Engineer: The target is a cyclophilin-like domain-containing protein from Bacillaceae, possibly a single domain of it, and the site spans several strands and loops. The binder is an antibody Fv.

Target sequence: MQDTRIKLEFNGHTVIVKMYDHPTSRDFIERLPLSLPFKDYANNEKISVLEEPLTVKDAPAGSKPSAGDLAYFSPWGNLALFYGDYDFSPGLILLGKMEEGGEHIKNMQDETIVRLEKMN

Starting design: VH: QVQLVQSGAEVKKPGSSVKVSCKASGGTSRRLDISWVRQAPGQGLEYLGWILVEISLAKYNEKFKGRVTITADKSTSTAYMELSSLRSEDTAVYYCARNEFTSDDFTALPYWGQGTMVTVSS VL: DVVMTQSPLSLPVTLGQPASISCRSSQSIVSADGSTMLYWFQQRPGQSPRRLIYKLSNRDSGVPDRFSGSGSGTDFTLKISRVEAEDVGVYYCMQALEPMYTFGQGTKLEIK

Here is the predicted structure of the unmutated complex.
Amino acid sequence: MQDTRIKLEFNGHTVIVKMYDHPTSRDFIERLPLSLPFKDYANNEKISVLEEPLTVKDAPAGSKPSAGDLAYFSPWGNLALFYGDYDFSPGLILLGKMEEGGEHIKNMQDETIVRLEKMN
Amino acid sequence: QVQLVQSGAEVKKPGSSVKVSCKASGGTSRRLDISWVRQAPGQGLEYLGWILVEISLAKYNEKFKGRVTITADKSTSTAYMELSSLRSEDTAVYYCARNEFTSDDFTALPYWGQGTMVTVSS
Amino acid sequence: DVVMTQSPLSLPVTLGQPASISCRSSQSIVSADGSTMLYWFQQRPGQSPRRLIYKLSNRDSGVPDRFSGSGSGTDFTLKISRVEAEDVGVYYCMQALEPMYTFGQGTKLEIK
């Protein structure tokens, strides 16, 4: 449909994410802007559990994440900012790919508030 | 083999607090979560909340928000549920349960603890 | 919030006869891969709940084949083809599409 980008801002850094176009990503984009605390998980990703779950309509059964992916893990209802690769994960839905600034994700401190918003 | 072992029965006075433990063992899932469910005598199952043990991130049923605190110690794979300002209506069996995550699938709550009876009486 | 509604709440059954328990969700509980996130639990007197059926129709290991789950849309059914004395207890449906998970009210199965 449309090329949509969002930005993530924290600690003076900006990360640009190119969003995929499917029901889950559209649901997420419609909720922006958001300010969310993130915590490291398993030295591979930063996660934040959403207040309300996203739709999983028409999503694939799972995905194999790579560093730079923005994803949603439906079993826990969390966003994930991947800075490492991992095996195929049932319930993981890729929302977009970081085009710029993704190198700053790994060193984000626990409980950092990330502001997520659409770009104009 | 996967096990969830809970702490023993408790008798408490109204206005006090109770803390129930749930130790997980067995299984090799990267994704350890613990759910808490209670059942008053003769009543149905009521979901209290859940926790991601690795990062101690808890979420609560709105009905219990402000009275329930769920915590974890990842080094011992143990979750705790604390209920404060106890009332007689909090008399119930408290269960912990966990999800199963495999490389091929996610399924909800195949494993349950034995239950912890909490009795609130004057 | 996804509300799960069971009927009947009390189910007296003659040994050897079939039993059927209905569960309805207030909205779709179908996940991304097309799986219906509907679970059935059995709780025998004095015991913890035991999962019988996961994702609509899949029996857990050790569950007798007289138990079956089915459904379409928001209407789901647990069937016991021939009730045995050990089947006495309370049966709960549960949705697991989204946390917080929600349970039906329970159906108490008794031998009459």

Analyst: Every structure and binding outcome here comes from computational prediction, not measurement. HC and LC mark the binder's heavy and light chains, numbered sequentially along each rather than by an antibody scheme. Each trial is compared with the parent, the best design so far.

Engineer: What happens with HC L32A in CDR-H1 plus HC L52F in CDR-H2?

Analyst: Computed binding goes down sharply. HC Leu32 grazes target Tyr41, and HC Leu52 rests against target Trp76. The variant has no reliable placement, and neither swap can be blamed alone.

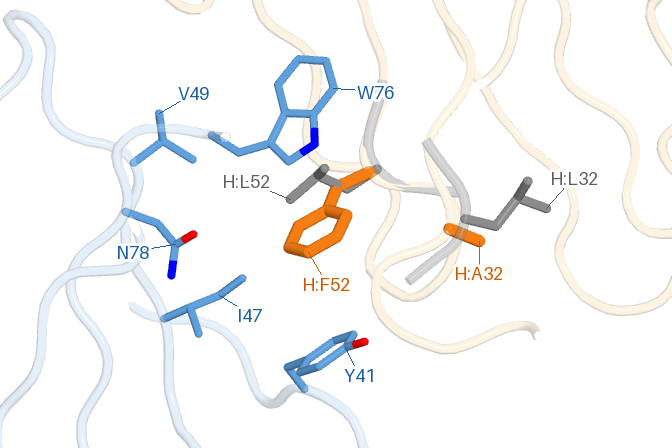
HC L32A and L52F near target Tyr41 and Trp76, with old side chains gray, new ones orange and target residues blue. Only one of the repeated predictions is pictured each time, with dashes for its possible hydrogen bonds; some don't hold up in repeat predictions, and the text doesn't count them.

Engineer: And HC R30L with R31M, both in CDR-H1?

Analyst: Predicted affinity falls steeply. In the parent, HC Arg30 forms a salt bridge with target Glu45, a backbone hydrogen bond with Tyr41 and a contact with Tyr86. HC Arg31 lies against target Phe73 and Trp76. Hydrophobic replacements cannot keep the salt bridge, though their own contacts are uncertain.

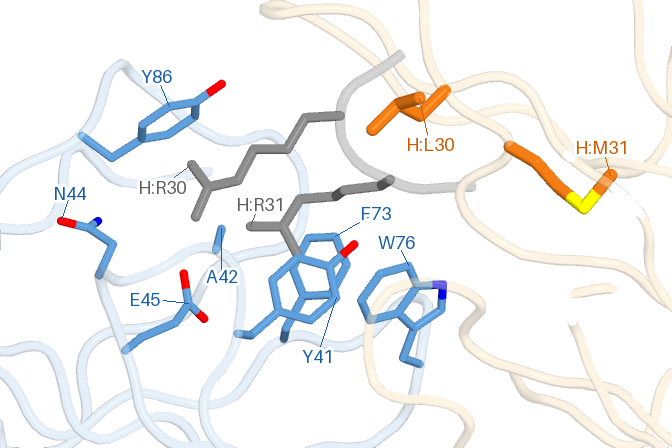
HC R30L and R31M, overlaid on the parent's pose, near target Glu45, Trp76 and Tyr86.

Engineer: What about HC R31W alone?

Analyst: The modelled interaction gets much weaker. Tryptophan still meets target Trp76 but trades Phe73 for Tyr86. A rigid ring may fit here less well than flexible, charged arginine.

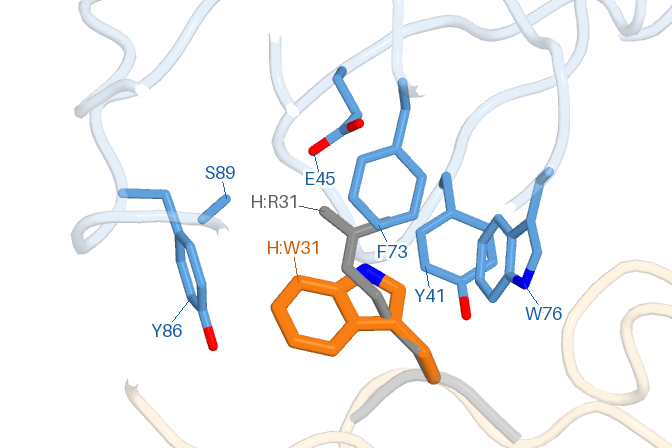
HC R31W beside target Phe73, Trp76 and Tyr86.

Engineer: How does HC S56E in CDR-H2 fare?

Analyst: Computed binding is about the same. Serine only brushes target Lys39, and glutamate finds no lasting partner despite that nearby positive charge. The swap is not kept.

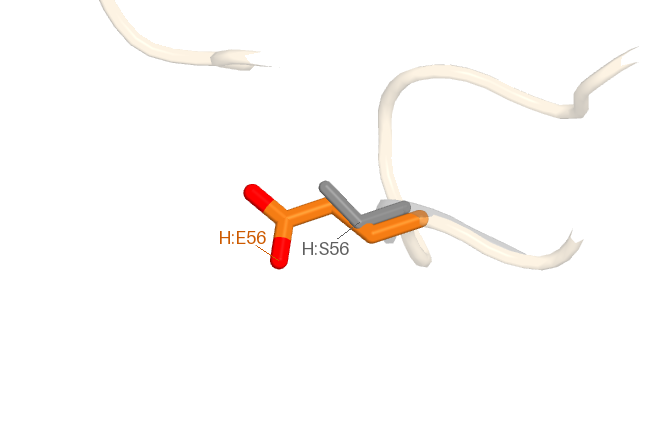
HC S56E, with no target residue close enough to draw.

Engineer: What of HC R30N with E54I?

Analyst: The pair is predicted to impair binding severely. It replaces HC Arg30, the partner of target Glu45, and HC Glu54, which leans on target Tyr41 from CDR-H2. No dependable pose emerges to show which matters more.

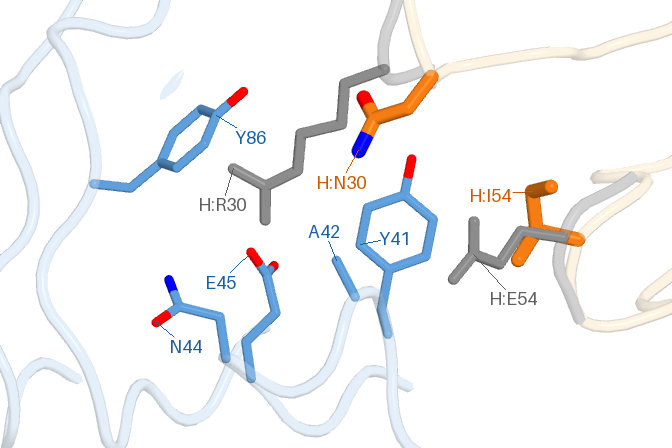
HC R30N and E54I near target Tyr41, Glu45 and Tyr86.

Engineer: And LC D33R, in CDR-L1?

Analyst: Predicted affinity falls a long way. Arginine keeps aspartate's contact with target Ala61 and adds Pro90, while LC Ala32 loses target Ala59. The extra length or reversed charge may unsettle this loop.

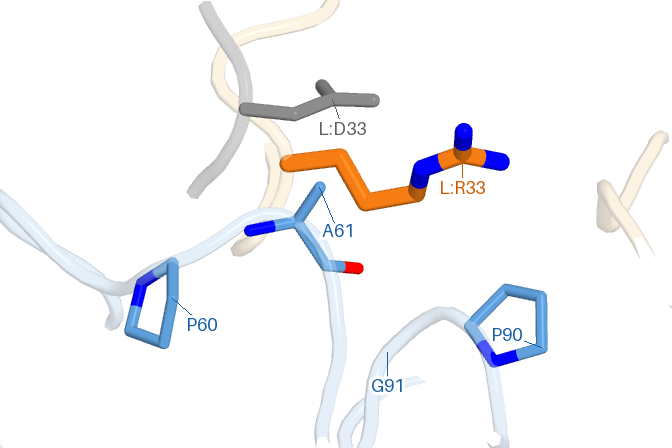
LC D33R near target Ala61 and Pro90.

Engineer: What does HC W50L do in CDR-H2?

Analyst: The modelled interaction gets weaker. Tryptophan spans target Val49 and Trp76, whereas leucine holds neither, probably for lack of reach. A new contact between HC Arg31 and target Tyr41 does not compensate.

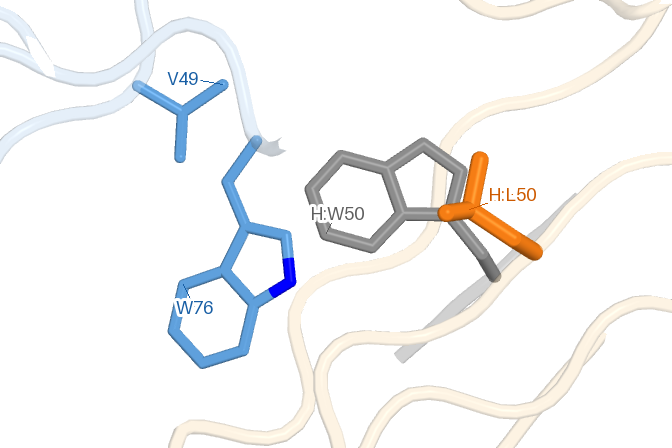
HC W50L beside target Val49 and Trp76.

Engineer: And HC F101L, in CDR-H3?

Analyst: Computed binding goes down. Phenylalanine nestles against target Phe73, Pro75 and Trp76, a cluster of rings that seems to suit an aromatic partner. Leucine meets Pro90 instead. HC Arg31 and HC Phe106 gain contacts, but target Tyr41 loses its backbone hydrogen bond with HC Arg30 and its packing with HC Ile55.

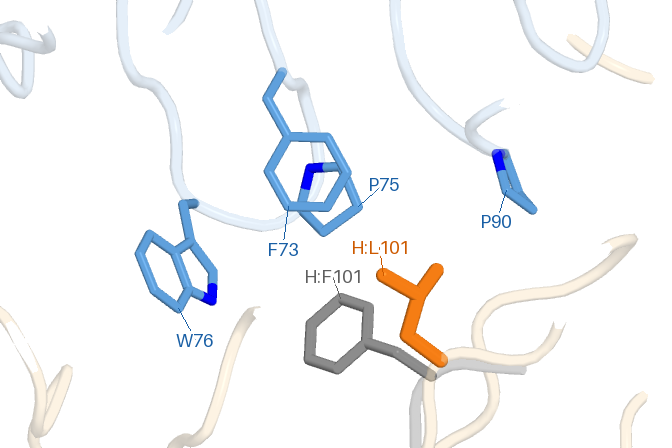
HC F101L with target Phe73, Pro75, Trp76 and Pro90.

Engineer: How does HC L32F turn out?

Analyst: Predicted affinity rises, and this becomes the parent. Leucine skims target Tyr41, while phenylalanine skims both Tyr41 and Trp76. Such light contacts explain little, though the larger ring might brace CDR-H1.

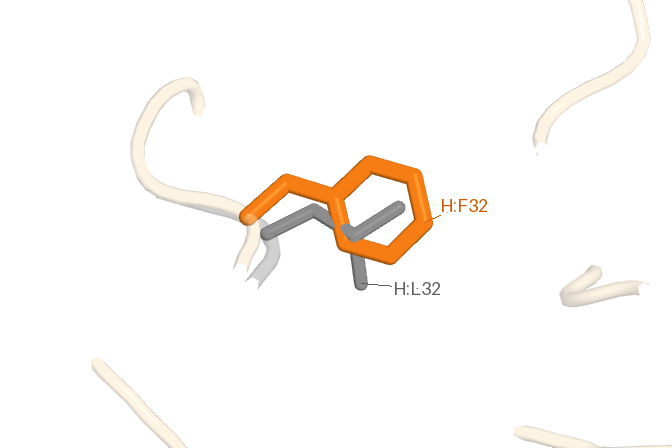
HC L32F, with no target residue within drawing range.

Engineer: What does HC R30T do to that parent?

Analyst: The modelled interaction gets far weaker. Threonine keeps the backbone bond to target Tyr41 but loses the Glu45 salt bridge, plus the packing and hydrogen bond this parent has with Tyr86. It is probably too short. HC Arg31 also loses a hydrogen bond to target Ser89, and HC Ile55 leaves target Tyr41.

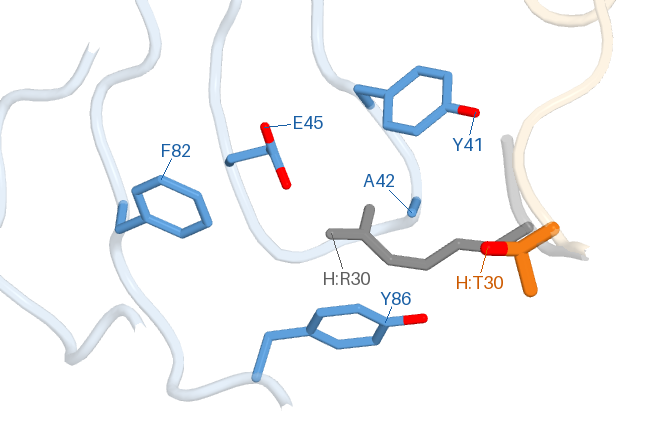
HC R30T near target Tyr41, Glu45 and Tyr86.

Engineer: And HC R30G together with L52N?

Analyst: Computed binding goes down heavily. Glycine retains only a faint touch on target Tyr41, while asparagine, like leucine, sits against target Trp76. LC Ala32 loses target Val56. The missing arginine is a plausible cause, but this trial does not isolate it.

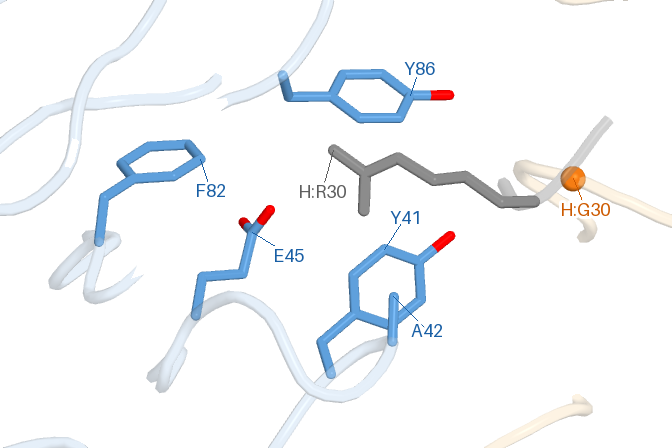
HC R30G near target Tyr41, Glu45 and Tyr86.

Engineer: What about HC E54N?

Analyst: It is predicted to improve binding and is carried forward with HC L32F. Both side chains lie against target Tyr41, so the contacts do not explain the gain. A shorter, neutral amide may be easier to bury there than a carboxylate.

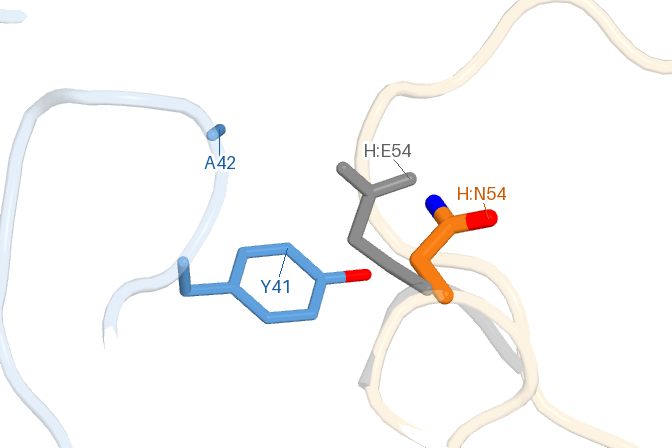
HC E54N beside target Tyr41 and Ala42.

Engineer: How about HC R31S with F101W?

Analyst: Predicted affinity falls drastically. Both original residues touch target Phe73 and Trp76, so shrinking one while enlarging the other may spoil a shared fit. The variant cannot be placed with confidence.

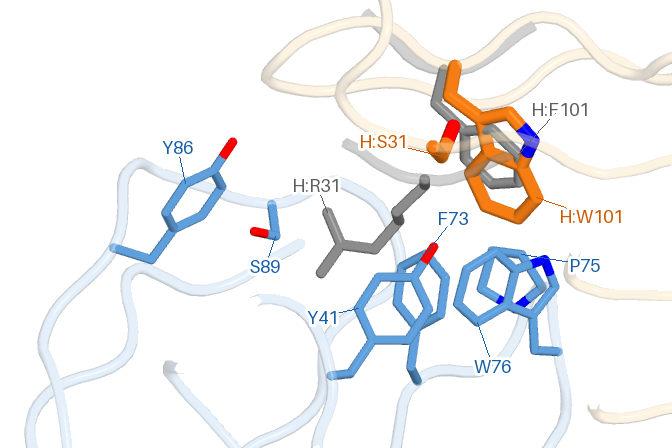
HC R31S and F101W, overlaid on the parent's pose, near target Phe73, Pro75 and Trp76.

Engineer: And HC S103E, in CDR-H3?

Analyst: The modelled interaction is essentially unchanged, so the parent stays. Serine hardly reaches target Phe88 and Pro90. Glutamate sits near the like-charged target Asp87, with any repulsion perhaps softened by water.

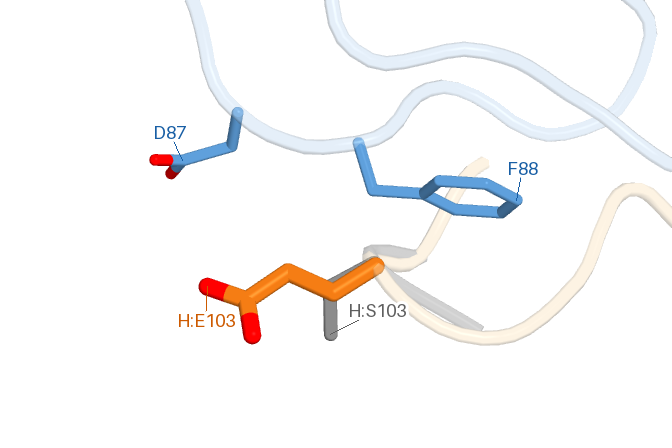
HC S103E near target Asp87 and Phe88.

Engineer: What comes of HC R30Y with LC S31G?

Analyst: Computed binding goes up, and both swaps join the parent. Tyrosine keeps the backbone bond to target Tyr41 and packs against Tyr41, Ala42 and Tyr86. Hydrogen bonds to target Asn44 and Glu45 replace arginine's salt bridge and its bond to Tyr86. LC Gly31, like the serine, just grazes target Val56, and LC Ala32 loses target Ala59. The contacts suggest a role for tyrosine, but neither swap appears alone.

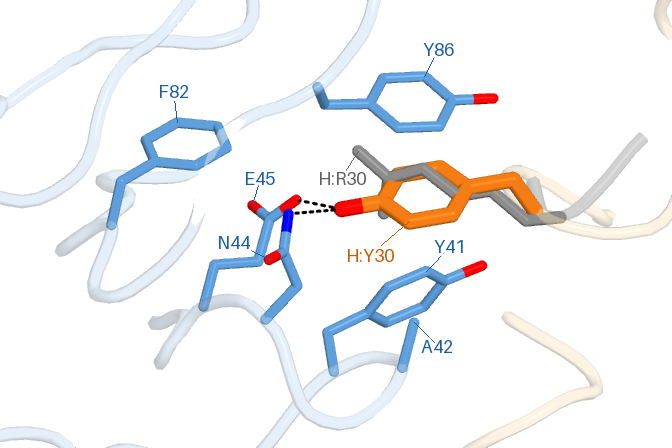
HC R30Y among target Tyr41, Ala42, Asn44, Glu45 and Tyr86.

Engineer: And HC D33L in CDR-H1 with HC F101Y?

Analyst: The modelled interaction gets weaker. Leucine still touches target Trp76 but cannot make aspartate's hydrogen bond to it. Tyrosine bonds to Trp76 and keeps Phe73, yet loses Pro75. HC Trp50 also parts from target Trp76. Either swap could be responsible.

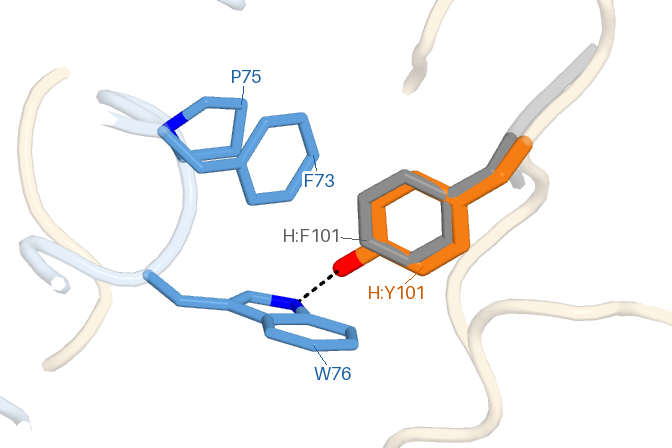
HC F101Y beside target Phe73, Pro75 and Trp76.

Engineer: Which design is best overall?

Analyst: The one carrying HC R30Y, L32F and E54N with LC S31G. Its predicted binding is far stronger than the starting design's, and its interface is modelled with confidence.

Final design: VH: QVQLVQSGAEVKKPGSSVKVSCKASGGTSYRFDISWVRQAPGQGLEYLGWILVNISLAKYNEKFKGRVTITADKSTSTAYMELSSLRSEDTAVYYCARNEFTSDDFTALPYWGQGTMVTVSS VL: DVVMTQSPLSLPVTLGQPASISCRSSQSIVGADGSTMLYWFQQRPGQSPRRLIYKLSNRDSGVPDRFSGSGSGTDFTLKISRVEAEDVGVYYCMQALEPMYTFGQGTKLEIK

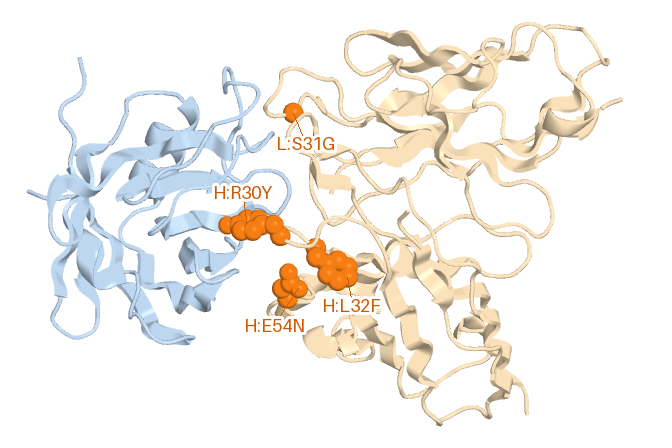
The final complex, with the target pale blue, the binder pale orange and side chains that differ from the start as orange spheres.

Engineer: So what does this target want from a binder?

Analyst: The predictions favor surrounding target Trp76 and Tyr41. Around Trp76, they favor aromatic HC Trp50 and Phe101 and flexible HC Arg31. HC Leu52 and hydrogen-bonding HC Asp33 complete that patch, though evidence for those two comes only from paired swaps.

Around target Tyr41, they favor aromatic HC Phe32 and neutral, polar HC Asn54, alongside hydrophobic HC Ile55. HC position 30 appears to need a long side chain with a polar tip that reaches target Glu45 and Tyr86, and tyrosine suggests a positive charge is optional.

They argue against short or purely hydrophobic residues at HC 30, tryptophan at HC 31, leucine at HC 50 or 101, and arginine at LC 33. Glutamate at the periphery, at HC 56 or 103, brings no predicted gain.